# Editing a minibinder against a DUF2726 protein

How do you grip a surface crowded with arginines? Their positive tips invite acidic partners, while their long stems offer room for nonpolar packing. This site, on a DUF2726 domain-containing protein from a Chloroflexota bacterium, mixes them with exposed leucine and tryptophan.

Target sequence: MALANSDDPDFYPYRLTRSLLTSSEKAFYGALVLAAGRRYTVFAKVRLADLCQDLDRWADTAAFNQVSSKHVDFVLCDATTFRPVLAVELDDRSHLRANRRSRDELVDRVFHTMGLGVYRQWVRRSYDPAAIARGIEDTLTP

Starting binder sequence: MSEKEKREKKIDEIIDELEELLEKASPEFEDAIYDFMELLAKLLKSKFEASEFEKLLKAFEKLKKKVEKHNEKRKKQ

The binder has 77 residues, so higher residue numbers always belong to the target. Each variant edits the parent, the best design so far. All structures and binding effects here come from computational prediction, not laboratory measurement.

## Tyrosine in place of Ile15, aspartate in place of Glu30, phenylalanine in place of Met37

What is the net effect on binding?

Result: A large predicted loss. In the parent, Ile15 (helix 1) and Met37 (helix 2) flank target Leu96, and Glu30 touches Arg125. The variant cannot be placed reliably; two new rings may crowd the interface.

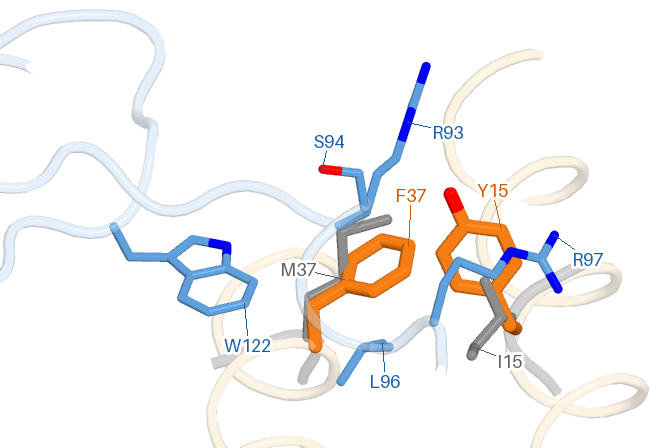
Tyr15 and Phe37 near Arg93, Leu96 and Trp122, with old side chains gray, new ones orange and target residues blue. Throughout, dashed lines are the polar contacts of just the one model drawn; the text follows the consensus of the predictions, so the two can differ.

## Valine in place of Glu19

Is this variant a tighter or looser binder?

Result: Far looser, in the model. Glu19, on helix 1, lies against Arg93 and forms a salt bridge with Arg97. Valine yields no dependable pose, perhaps because it is short and favors helices less.

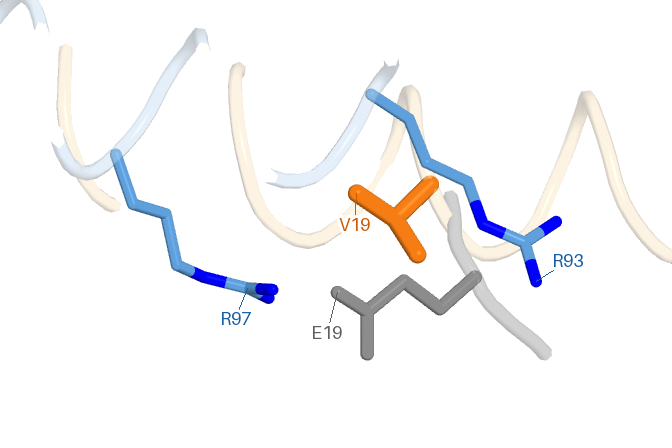
Valine replacing Glu19, near Arg93 and Arg97.

## Aspartate in place of Glu8, isoleucine in place of Leu44

Should these edits go into affinity maturation?

Result: No; they are predicted to undermine binding. Asp8 (helix 1) keeps the salt bridge to Arg101 and adds contact with Ala98, while Ile44 (helix 2) still touches Arg101. The contacts leave the loss unexplained.

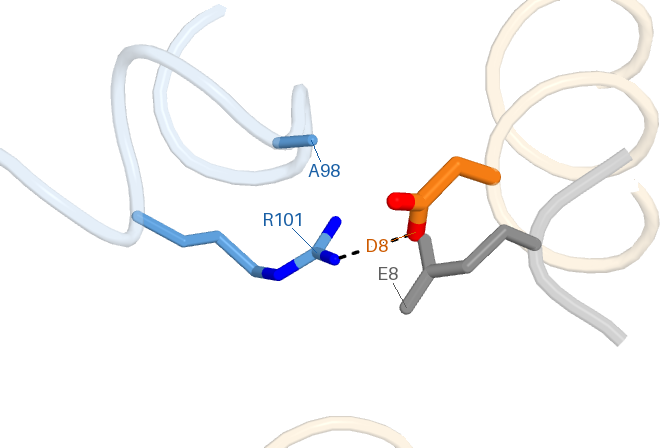
Aspartate replacing Glu8, near Ala98 and Arg101.

## Tryptophan in place of Pro27, aspartate in place of Glu30

Up, down or flat: where does binding go?

Result: Down, by prediction. Early in helix 2, Pro27 grazes Arg125 and Glu30 rests against it. The variant's placement is uncertain, and either the added bulk or the shorter acid could be responsible.

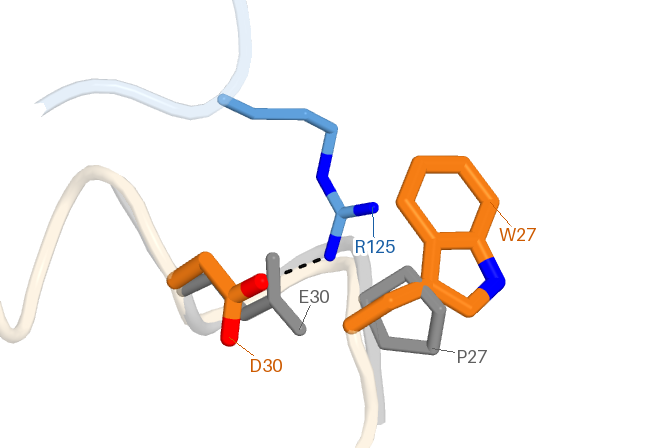
Trp27 and Asp30 near Arg125.

## Phenylalanine in place of Leu22, proline in place of Asp31, tyrosine in place of Met37

Do these edits weaken the interaction?

Result: Yes, the modelled interaction weakens. Phe22 (helix 1) only brushes Arg93, as leucine does, and Tyr37 keeps methionine's partners: Arg93, Leu96 and Trp122. Pro31 removes an acid near Arg124 and may distort helix 2, since proline cannot donate a backbone hydrogen bond.

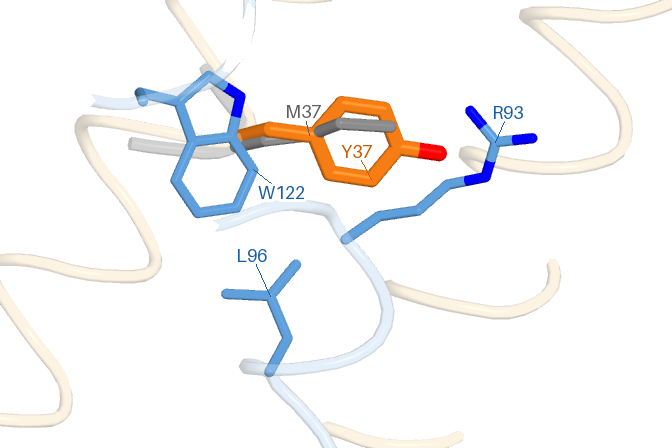
Tyrosine replacing Met37, among Arg93, Leu96 and Trp122.

## Arginine in place of Lys10, lysine in place of Glu19, serine in place of Ala41

Would swapping the parent for this variant improve our hit?

Result: Yes, a predicted improvement, making this the parent. Lys19 gives up the Arg97 salt bridge but stays against Arg93, which Ile15 and Leu18 now also touch. Ser41 (helix 2) keeps alanine's contact with Trp122, and position 10 still has no lasting partner. Better packing around Arg93 may offset lost salt bridges, though no single edit can take the credit.

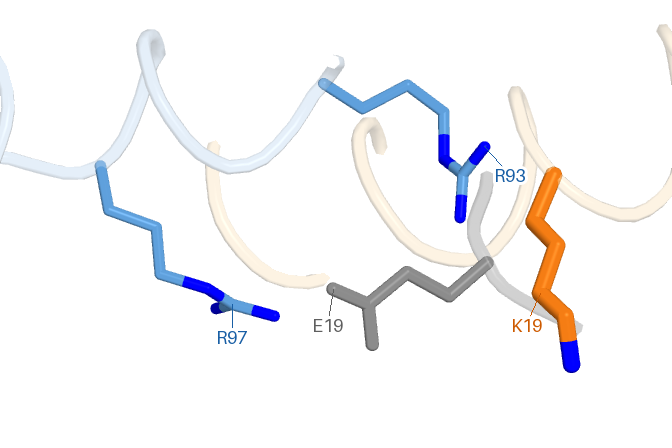
Lysine replacing Glu19, near Arg93 and Arg97.

## Glutamine in place of Leu22, glutamine in place of Ser26

What is the net effect on binding?

Result: A predicted gain, and both edits carry forward. Leu22 hydrogen-bonds to Arg125 through its backbone; Gln22 instead bonds to Arg93, a suitable partner for its amide oxygen. Loop position 26 has no persistent contact either way, which suggests, without proving, that Gln22 matters more.

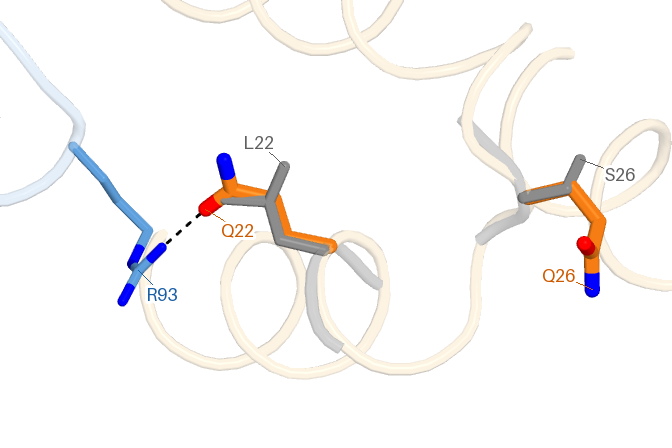
Gln22 and Gln26 with Arg93, the old binder overlaid on the new pose.

## Alanine in place of Gln22

Is this variant tighter or looser than the parent?

Result: Predicted to be much looser. Alanine cannot reproduce glutamine's hydrogen bond to Arg93, and no reliable pose emerges. Both reach and polarity probably count here.

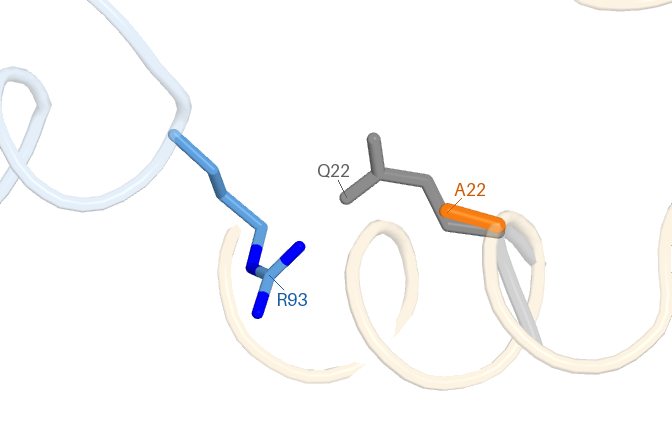
Alanine replacing Gln22 near Arg93, overlaid on the parent's pose.

## Glutamate in place of Asp12, tryptophan in place of Ile15, glutamate in place of Asp31

Do these edits belong in affinity maturation?

Result: No; computed binding falls sharply. In the parent, Asp12 (helix 1) pairs with Arg97, Asp31 bonds to Arg125's backbone, and Ile15 nestles among Arg93, Leu96 and Arg97. The variant has no trustworthy placement. Both acids keep their charge, so tryptophan's bulk is a plausible culprit.

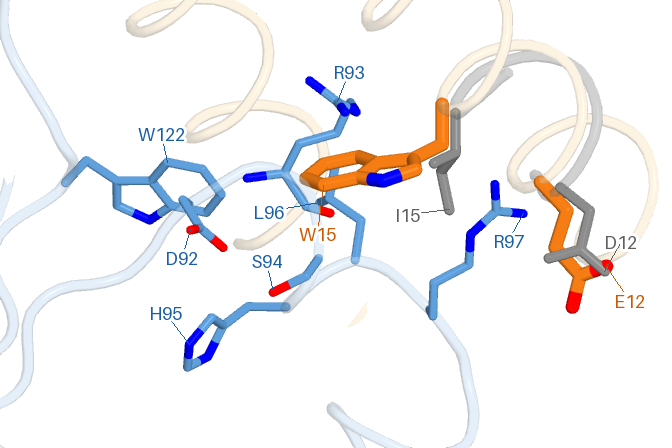
Trp15 and Glu12 near Arg93, Leu96 and Arg97, overlaid on the parent's pose.

## Isoleucine in place of Gln22, glutamate in place of Tyr34, arginine in place of Glu38

Does binding go up, go down or stay flat?

Result: Far down, in the prediction, with the pose unresolved. Isoleucine cannot make Gln22's side-chain hydrogen bond. On helix 2, Glu34 removes a ring lying against Val123 and Arg124, while Arg38 reverses a charge paired with Arg124. Any of these could contribute.

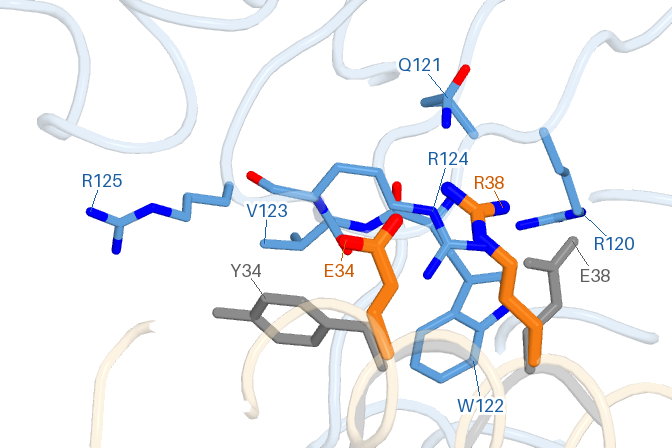
Glu34 and Arg38 near Trp122, Val123 and Arg124, overlaid on the parent's pose.

## Aspartate in place of Glu8, phenylalanine in place of Lys19

Does this pair weaken the interaction?

Result: Yes, severely, according to the model. Asp8 pairs with Arg100 instead of Arg101. Phe19 touches Leu96 as well as Arg93, but Asp12 loses Arg97 and Ile15 loses Arg93, suggesting that helix 1 shifts unfavorably.

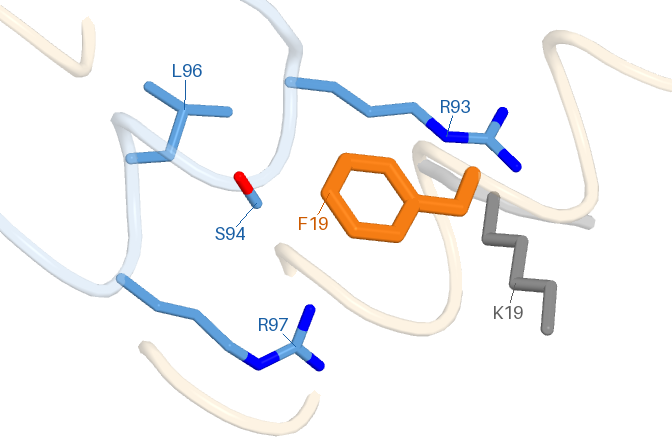
Phenylalanine replacing Lys19 near Arg93 and Leu96, the old binder overlaid on the new pose.

## Aspartate in place of Lys19, leucine in place of Gln22, threonine in place of Glu49

Would this variant improve our hit?

Result: No, a predicted setback. Asp19 adds a salt bridge to Arg93, but Leu22 merely skims that arginine where glutamine hydrogen-bonds to it. Loop position 49 remains without a regular partner. The new bridge apparently cannot compensate for the other changes.

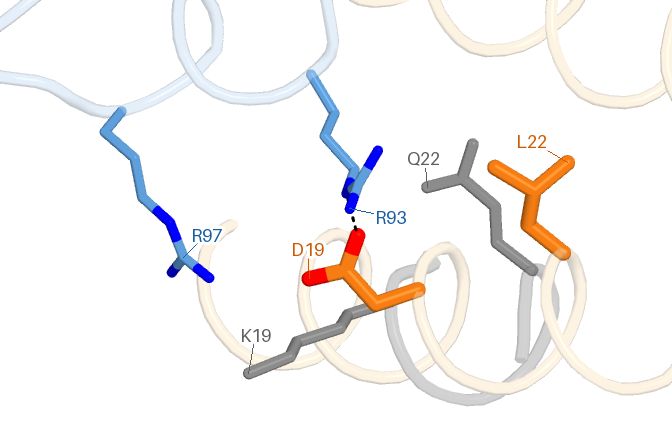
Asp19 and Leu22 near Arg93 and Arg97.

## Glutamate in place of Asp35, phenylalanine in place of Leu40

What do these helix 2 edits do to binding overall?

Result: A net loss is predicted. Glu35 drops aspartate's salt bridge to Arg124, although Glu30 gains one. Phe40 still touches Leu96, but Met37 loses Leu96 and Glu38 loses Trp122, so the ring may displace its neighbors.

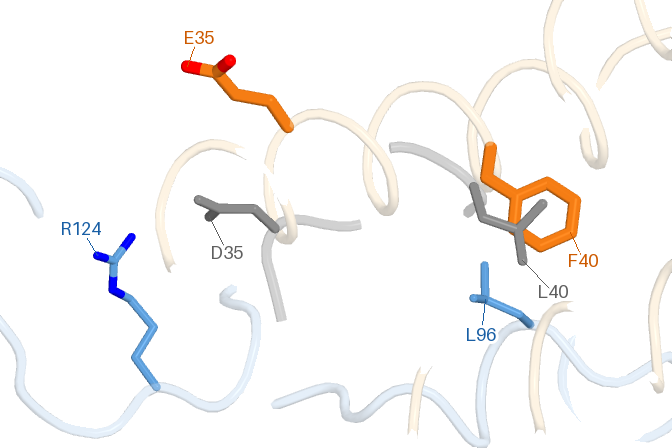
Phe40 and Glu35 with Leu96 and Arg124.

## Glutamate in place of Lys19, leucine in place of Met37

Tighter or looser than the parent?

Result: Far looser, as modelled. Glu19 adds a salt bridge to Arg93, yet Leu37 reaches only Arg93 and Trp122, missing Leu96. Methionine's flexible chain may fit this space better, though the two edits cannot be separated.

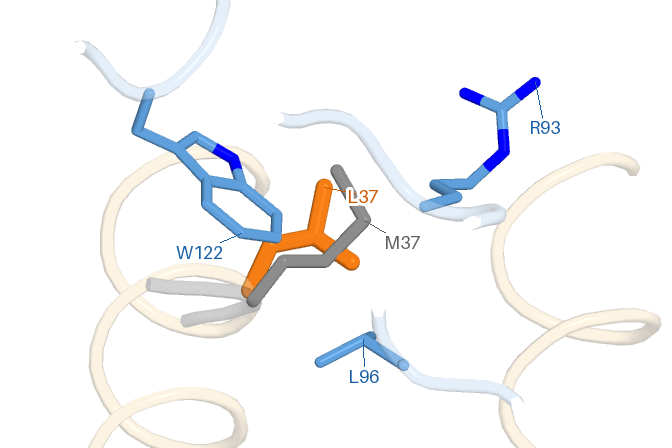
Leucine replacing Met37, among Arg93, Leu96 and Trp122.

## Aspartate in place of Tyr34

Should this edit enter affinity maturation?

Result: Yes; it boosts predicted binding and gives a new parent. Tyrosine lies against Val123 and Arg124, whereas aspartate touches Trp122 and forms a salt bridge with Arg124. Glu30 also pairs with Arg124, while the bridges from Asp16 and Asp35 disappear. A short acid seems to suit this positive loop better than a ring.

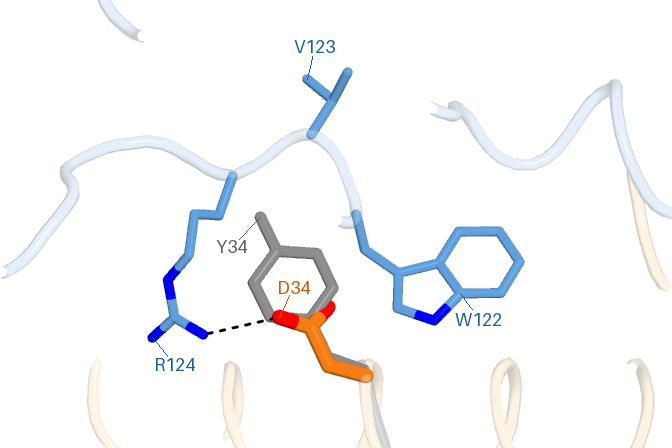
Aspartate replacing Tyr34 near Trp122, Val123 and Arg124, the old binder overlaid on the new pose.

## Arginine in place of Lys19

Up, down or flat for binding?

Result: Steeply down, the model predicts. Arg19 touches Arg93 as lysine does, but brings its positive charge close to the target's. Repulsion probably makes this conservative-looking edit costly.

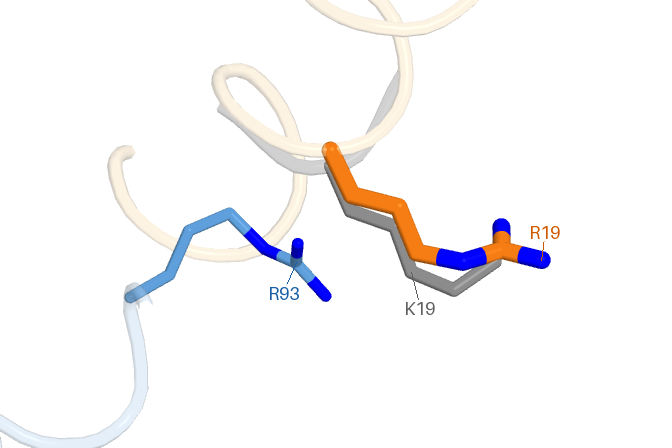
Arginine replacing Lys19, beside Arg93.

## Glutamine in place of Glu38, methionine in place of Leu44

Is the interaction weakened?

Result: No, the predicted interaction is essentially unaffected, and the parent stays. Gln38 preserves the hydrogen bond to Trp122, which apparently needs no charge, and Met44 rests on Arg101 as leucine does.

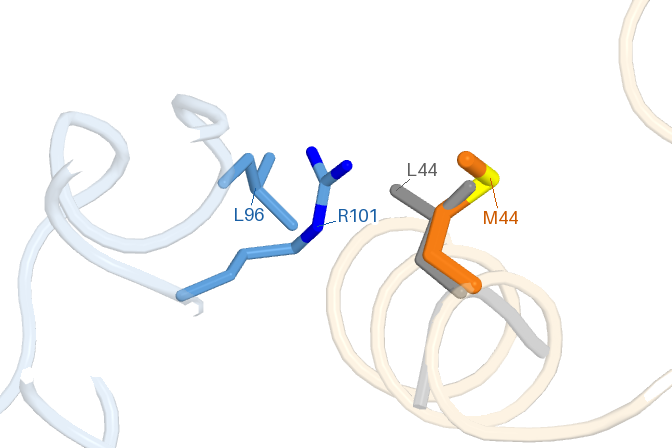
Methionine replacing Leu44, near Leu96 and Arg101.

## Tyrosine in place of Ala25, alanine in place of Asp31, tryptophan in place of Glu38

Would trading the parent for this variant help?

Result: No, a major predicted setback, with no credible pose. Tyrosine enlarges a loop residue whose backbone bonds to Arg125, alanine removes an acid paired with Arg124, and tryptophan replaces Trp122's hydrogen-bond partner. Crowding and lost polar contacts may both contribute.

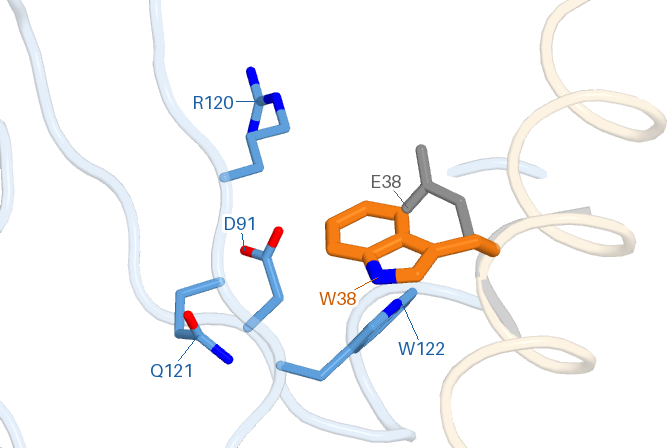
Tryptophan replacing Glu38, near Arg120 and Trp122.

## What the target wants from a binder

The best design carries Arg10, Lys19, Gln22, Gln26, Asp34 and Ser41. It has a confidently modelled interface and is predicted to bind far better than the starting binder.

Final sequence: MSEKEKREKRIDEIIDELKELQEKAQPEFEDAIDDFMELLSKLLKSKFEASEFEKLLKAFEKLKKKVEKHNEKRKKQ

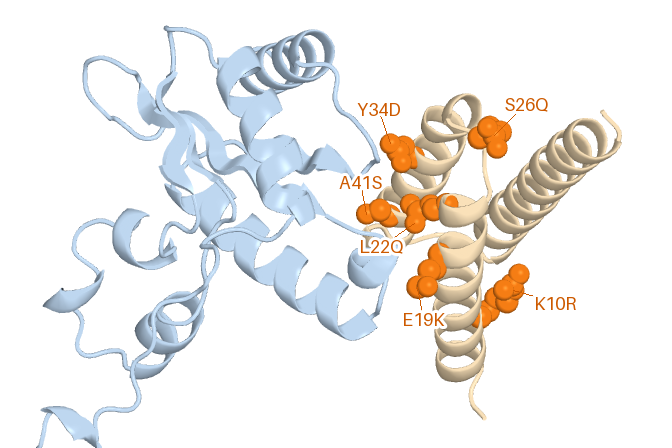
The final complex, target pale blue and binder pale orange, with changed side chains as orange spheres.

The predictions favor a nonpolar center of moderate-sized side chains: binder Ile11, Ile15, Leu18, Met37 and Leu40 against target Arg93, Leu96 and Trp122. Arg93 also suits lysine at 19 and a hydrogen-bonding glutamine at 22. Beside Trp122, they favor a small residue at 41 and a hydrogen-bond acceptor at 38.

Around that center, they favor well-placed acids: Glu8 for Arg101, Asp12 for Arg97, and Glu30, Asp31 and Asp34 for Arg124. Leucine or methionine at 44 can rest on Arg101.

Avoid arginine or valine at 19 and alanine at 22. Treat aromatic rings at 15, 37 and 40 with caution, although they appear only alongside other edits. An extra salt bridge does not guarantee better predicted binding, so check what happens to the packing and hydrogen bonds around it.